# Tuning a nanobody against an AA1-like domain

How does a binder grip a surface made largely of hydrophobic side chains and backbone? Our site, on an AA1-like domain-containing protein from Hyphomicrobiales, poses that problem: its nonpolar groups need covering, while any polar group buried along the way needs a partner.

Target: MKLIASLLASTPLAAMPSLSVHAECRFSPFSFFPDRNDSVRVEVATDTNSFCDNSFREGPGYKFTKISVVSAPPHGIIATLGPMHYAYHALPNFKGTDQYTLKACAVVQGRHGCSTLTYVVTVQ

Starting nanobody: QVQLQESGGGLVQAGGSLRLSCAASGRTSGLLAMGWFRQAPGKEREFVATITWLFPGTYYTDSVKGRFTISRDNAKNTVYLQMNSLKPDDTAVYYCAADDYNAFNLYDDEDFSYWGQGTQVTVSS

The predicted pose of the binder on its target:
């Protein structure tokens, strides 16, 4: 029998989003690791009357340097508002599925890397 | 094609105020953002402020927050930059910019497709 001893409340070095209040925009829980150059998929639910404003969370030894758009959403608009802030809004009157992909780059404990985040959006 | 025309620049004493205007004409129905960039002598052009049509909110570079206010008049396709408490460091040519692409960085002038000719703002001490 193998026991995994978790002796400390270890803080993962994963980046996690901060949610804006008062938007009818919901993100699935997710985390990512820029220093491992990982790729993650995020599910988003929103409507045509809301925008999805979001920021990543920084911590000691964990600084975001840039967000870039890898794939634009064919049925929406994506804007980056700084190295860790971005916002999405579906085009007027669109309902269905949309998708966009961001590359988020950070320095984590002195190591530079970038995660690829694919957002799959359901617009109701 | 979109054309942008700035106005309202000039000479002002430190602590004073100016209001810049940028009128958009042409095929404006697709515009998604408008904003202001500035270029001081010997420096690269830098972001000042942006307003969008679909997102609520306005965005500012740190050095102008609390002093500058960007606003828009949708009926006139015009954005304004109210500049208060002006400092000599605000001296620059101010450019209006606009974009109609659905993926952009609001801080990056390379992402804006349309540009005005610029208006000079000079703040004397």
């Amino acid at each position: 029998m193998k026991l995994i001893a978790s002796l400390l409340a270890s803080t993962p070095l994963a980046a996690m989003p901060s949610l804006s209040v008062h938007a009818e925009c919901r993100f699935s829980p997710f985390s990512f690791f820029p220093d491992r150059n990982d790729s993650v998929r995020v599910e988003v639910a929103t409507d045509t009357n809301s925008f999805c404003d979001n920021s990543f969370r920084e911590g000691p030894g964990y600084k975001f340097t840039k967000i870039s758009v890898v794939s634009a959403p064919p049925h929406g608009i994506i804007a980056t508002l700084g190295p860790m802030h971005y916002a999405y809004h579906a085009l007027p009157n669109f309902k269905g599925t949309d998708q966009y992909t961001l590359k988020a780059c950070a320095v984590v404990q002195g190591r530079h890397g970038c995660s690829t985040l694919t957002y799959v959006v359901t617009v109701q | 094609q979109v054309q942008l025309q700035e106005s309202g620049g000039g000479l002002v004493q430190a602590g004073g105020s100016l209001r810049l205007s940028c009128a958009a004409s042409g095929r404006t129905s697709g515009l998604l953002a408008m904003g202001w960039f500035r270029q001081a002598p010997g420096k690269e052009r830098e972001f000042v402020a942006t307003i969008t049509w679909l997102f609520p909110g306005t965005y500012y570079t740190d050095s102008v927050k609390g002093r500058f206010t960007i606003s828009r008049d949708n009926a006139k396709n015009t954005v304004y930059l109210q500049m208060n408490s002006l400092k000599p460091d605000d001296t620059a040519v101010y450019y209006c910019a606009a974009d109609d692409y659905n993926a952009f960085n609001l801080y990056d002038d390379e992402d804006f497709s349309y540009w005005g000719q610029g208006t000079q703002v000079t703040v004397s001490s």

Structures and outcomes here are all computed predictions, not measurements. Numbering is sequential along each chain, not an antibody scheme. Substitutions are always in the nanobody, and each design is compared with the parent sequence, the best one so far.

## F55T+Y59I+N105L

Problem: In CDR2, F55 rests on target F51, A87 and H89, and Y59 on target L81. In CDR3, N105 hydrogen-bonds to target T80. Does F55T+Y59I+N105L gain or lose predicted affinity?

Solution: It loses a great deal and is dropped. No reliable pose emerges, so blame is hard to assign, though removing aromatic surface may contribute.

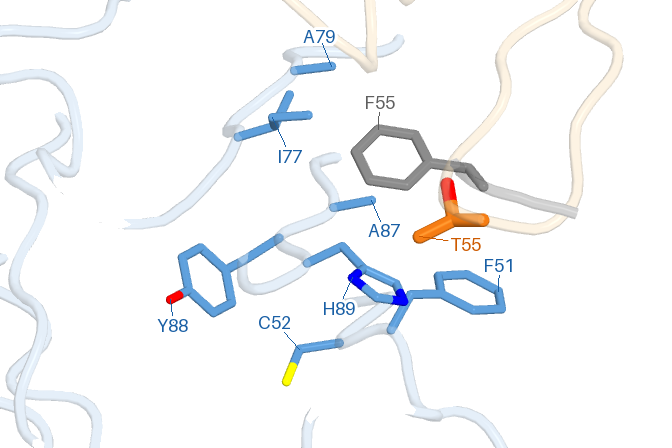
F55T overlaid on the parent's pose near target F51, A87 and H89, with the old side chain gray, the new one orange and the target blue. Throughout, dashed lines are the polar contacts of just the one model drawn; the text goes by what most predictions agree on, which may be fewer bonds.

## L106V

Problem: L106 in CDR3 pairs its backbone with target T80 and leans on target L81. Is predicted binding worse or better with L106V?

Solution: Much better, and this becomes the parent sequence. Valine keeps those contacts. Nanobody F55 gains target I77, while nanobody Y107 loses a hydrogen bond to the backbone of target L81. Beta-branched valine favors an extended backbone, which may steady the pairing.

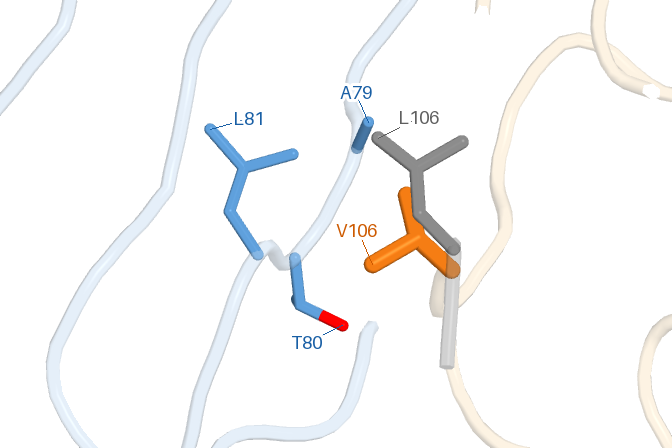
L106V beside target A79, T80 and L81.

## T52L+P56D+G57R

Problem: In CDR2, P56 touches target F51, while T52 and G57 make no lasting contact. Is T52L+P56D+G57R a predicted upgrade?

Solution: Yes, and all three carry forward. D56 loses the contact, but L52 and R57 both meet target F51, and R57 forms a salt bridge with target D53. Nanobody L54 shifts from target I77 to P92, and F55 leaves target A79 and A87. Pairing a charge beside a covered ring plausibly helps, though no substitution is isolated.

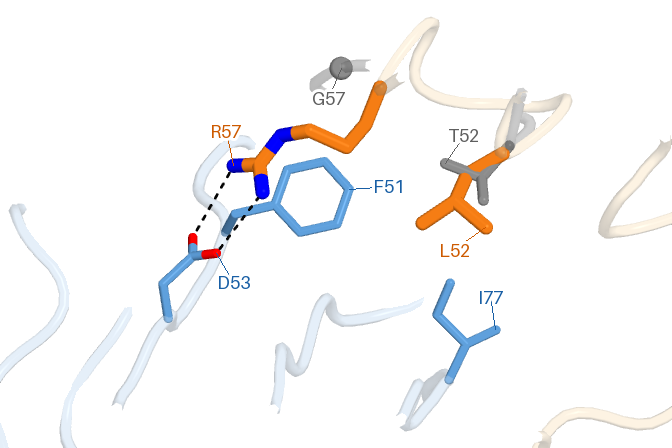
G57R and T52L near target F51, D53 and I77, with the old binder overlaid on the new pose.

## Y101S+V106I

Problem: In CDR3, Y101 grazes target A72, and V106 holds target T80 and L81. Does Y101S+V106I gain or lose predicted affinity?

Solution: Neither, so the parent sequence stays. S101 has no stable contact, while I106 keeps valine's contacts and adds target A79. Isoleucine, also beta-branched, seems to fill the same role.

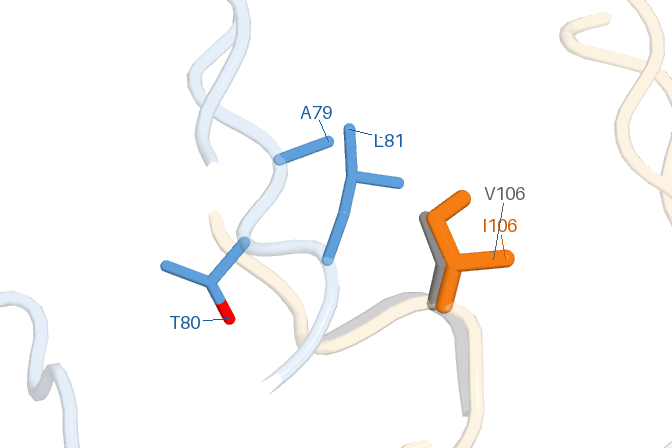
V106I beside target A79, T80 and L81.

## E110D

Problem: E110 in CDR3 has no lasting target contact. Is modelled binding worse or better with E110D?

Solution: About the same, and we keep glutamate. Aspartate carries the same charge and makes no contact either.

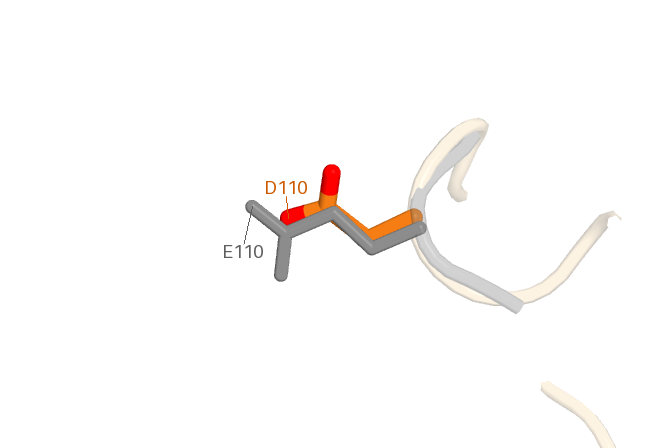
E110D, with no target residue close enough to show.

## R57N+N105D

Problem: R57 engages target F51 and D53, while N105 now only brushes target T80 and G82. Is R57N+N105D a predicted upgrade?

Solution: No, a large downgrade, and it is set aside. D105 sits against target T80 and hydrogen-bonds to it. N57 still touches target F51, but the salt bridge is gone, which is the likeliest cost.

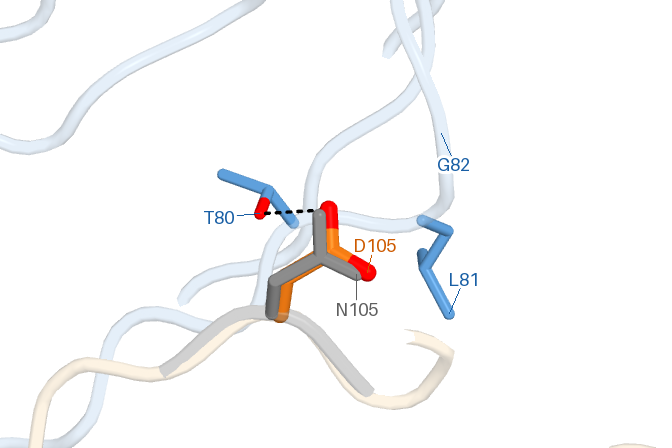
N105D near target T80, L81 and G82.

## F55L+Y59D+N105T

Problem: F55 covers target F51, I77 and H89, Y59 meets target L81, and N105 skims target T80 and G82. Does F55L+Y59D+N105T gain or lose predicted affinity?

Solution: It loses affinity, so the parent sequence stands. L55 gives up target I77, and D59 hardly reaches target L81. T105 hydrogen-bonds to target T80, but that apparently cannot repay the lost hydrophobic cover.

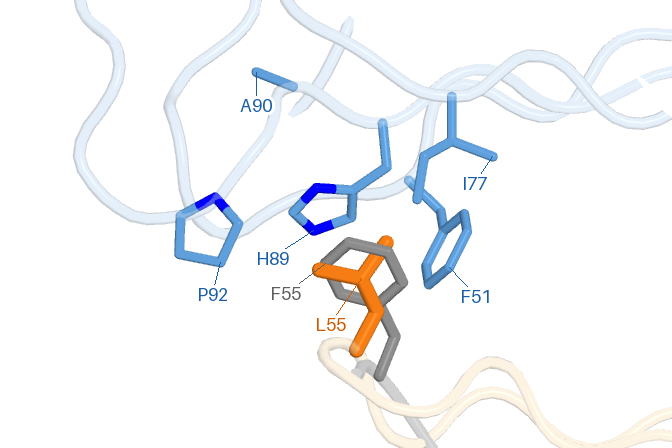
F55L among target F51, I77, H89 and P92.

## L52R+R57W

Problem: L52 and R57 both lie against target F51, and R57 pairs with target D53. Is predicted binding worse or better with L52R+R57W?

Solution: Much worse, with no dependable pose, and we discard it. Tryptophan cannot form the salt bridge, and an arginine at 52 may be poorly placed to take over.

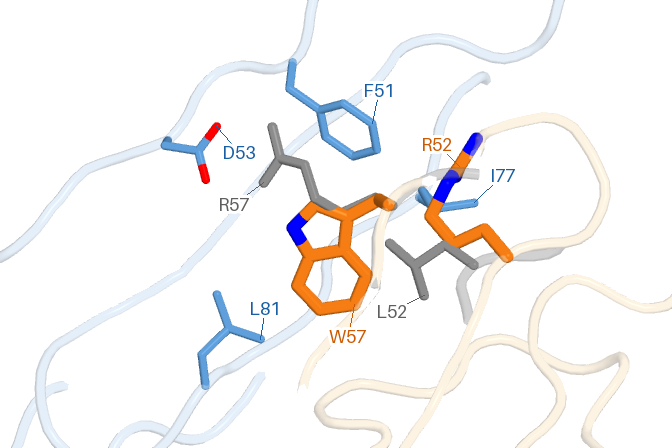
R57W and L52R overlaid on the parent's pose near target F51, D53, I77 and L81.

## R57S+Y107E+S113N

Problem: R57 holds target F51 and D53. In CDR3, Y107 covers target L81 and G82, and S113 has no regular contact. Is R57S+Y107E+S113N a predicted upgrade?

Solution: No, a steep downgrade, and none is kept. S57 retains only target F51, E107 only target L81, and N113 stays clear. Nanobody Y59 loses target L81, though N105 regains its bond to target T80. The missing salt bridge and a charge beside leucine could both hurt.

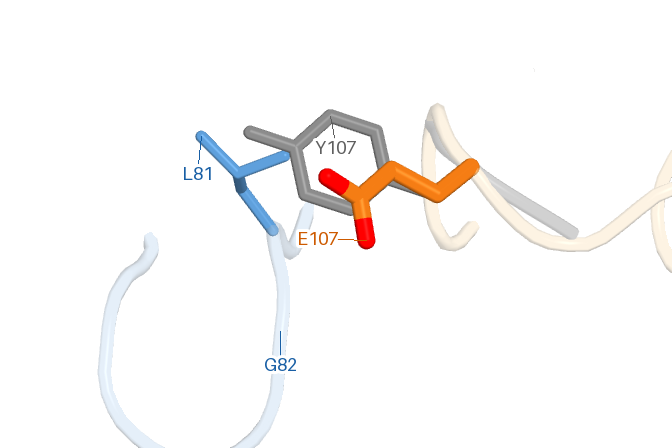
Y107E beside target L81 and G82.

## L32S

Problem: L32 in CDR1 rests on target I77. Does L32S gain or lose predicted affinity?

Solution: Neither, and leucine stays. Serine loses the contact, suggesting it is worth little, perhaps because nanobody F55 and N102 also cover target I77.

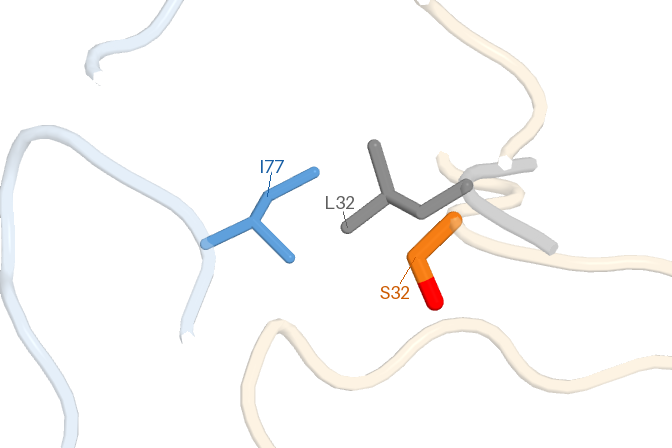
L32S next to target I77.

## L32K+Y107F

Problem: L32 touches target I77, and Y107 lies over target L81 and G82. Is modelled binding worse or better with L32K+Y107F?

Solution: Better, and both join the parent sequence. K32 and F107 keep those contacts, and nanobody Y101 settles against target A72. Lysine's carbon chain can stand in for leucine, and phenylalanine sheds a hydroxyl that may have lacked a partner, but the credit cannot be divided.

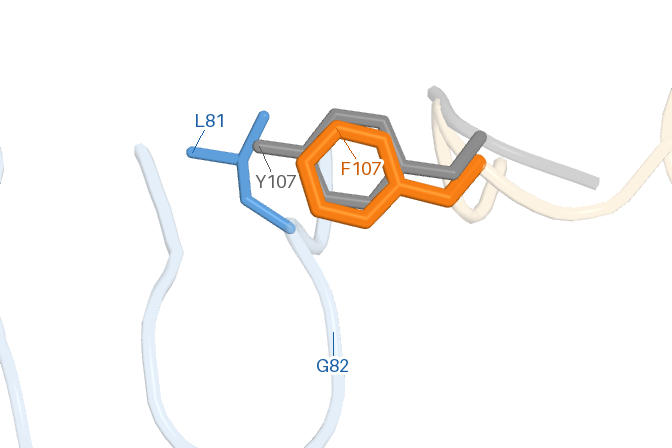
Y107F beside target L81 and G82.

## D99T

Problem: D99 in CDR3 makes no sustained target contact. Is D99T a predicted upgrade?

Solution: Yes, and it carries forward. Threonine makes no contact either, so the contacts offer no explanation. An effect on loop shape or charge is possible.

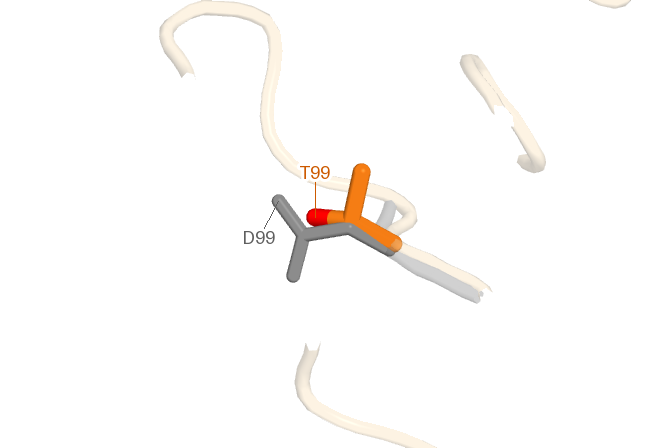
D99T, with no target residue close enough to show.

## N102Y

Problem: N102 in CDR3 hydrogen-bonds to the backbone of target P73 and G76, touches target I77, and pairs its own backbone with target I78. Does N102Y gain or lose predicted affinity?

Solution: It loses heavily, and asparagine stays. Tyrosine keeps the backbone pairing and reaches target L91, but gives up the other contacts, and nanobody A103 leaves target A72. A bulky ring probably cannot replace a small amide that satisfies the target's backbone.

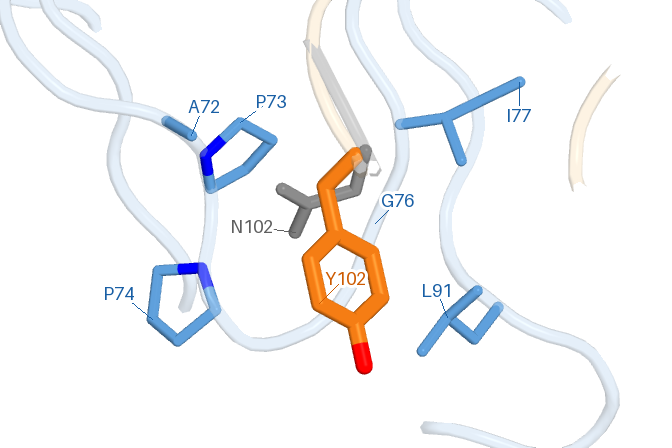
N102Y near target P73, G76, I77 and L91.

## L54I

Problem: L54 in CDR2 sits against target P92. Is predicted binding worse or better with L54I?

Solution: Essentially unchanged, so we keep leucine. Isoleucine makes the same contact, which seems indifferent to where the side chain branches.

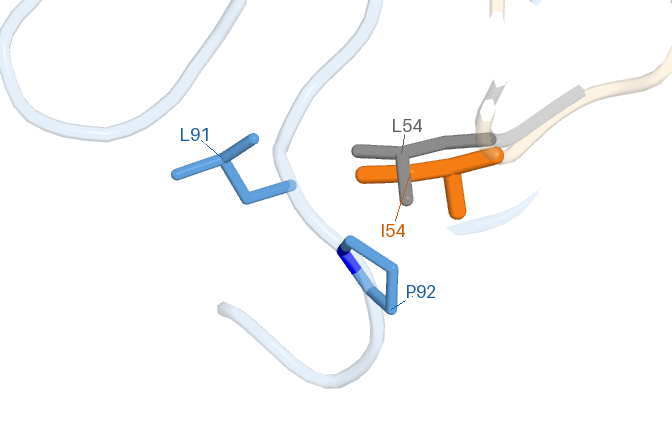
L54I beside target L91 and P92.

## N102F+F104Y

Problem: N102 bonds to target P73, G76 and I78 and touches target I77. F104 pairs its backbone with target I78 and T80 and covers target A79. Is N102F+F104Y a predicted upgrade?

Solution: No, a major downgrade, and it is dropped. Y104 preserves its contacts, and nanobody N105 gains a bond to target T80. F102 behaves like tyrosine, reaching target L91 but losing P73, G76 and I77, so position 102 is the likely cause.

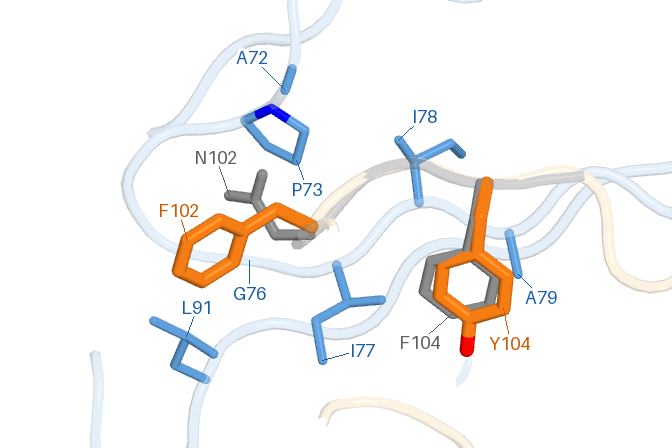
N102F and F104Y near target P73, G76, I78, A79 and L91.

## Y101S+N105D

Problem: Y101 lightly touches target A72, as N105 does target T80 and G82. Does Y101S+N105D gain or lose predicted affinity?

Solution: Neither, and the parent sequence stays. D105 hydrogen-bonds to target T80 and the backbone of target G82, while S101 loses contact and nanobody N102 leaves target I77. Tolerance of D105 here suggests that R57N drove the earlier R57N+N105D loss.

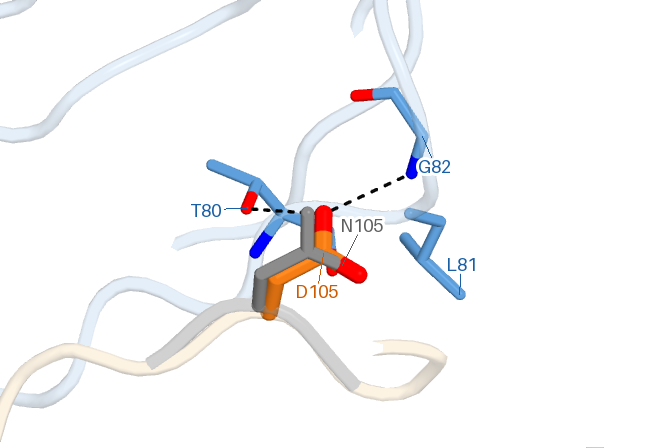
N105D beside target T80, L81 and G82.

## What this target wants

The best design is L32K+T52L+P56D+G57R+D99T+L106V+Y107F, predicted to bind far better than the start, with a confidently modelled interface.

Its sequence: QVQLQESGGGLVQAGGSLRLSCAASGRTSGLKAMGWFRQAPGKEREFVATILWLFDRTYYTDSVKGRFTISRDNAKNTVYLQMNSLKPDDTAVYYCAATDYNAFNVFDDEDFSYWGQGTQVTVSS

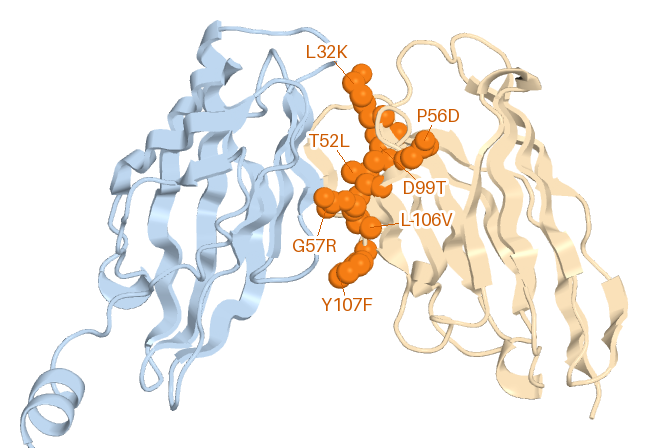
The final complex, with the target pale blue, the nanobody pale orange and changed side chains as orange spheres.

The predictions favor a CDR3 whose backbone pairs with target I78 and T80 through positions 102, 104 and 106. They favor asparagine at 102 for the target's P73 and G76 backbone, and valine or isoleucine at 106. Threonine beats aspartate at 99, for unclear reasons.

Around that core, the favored nanobody keeps aromatic rings at 55, 59, 104 and 107 over the target's hydrophobic surface, aliphatic side chains at 52 and 54, and arginine at 57 for target D53. That evidence comes mostly from combined substitutions. Positions 32, 101 and 110 look more forgiving, and extra hydrogen bonds from 105 bring no evident reward.

The predictions argue against rings at 102, giving up the salt bridge at 57, and trading the aromatic cover for small or acidic side chains.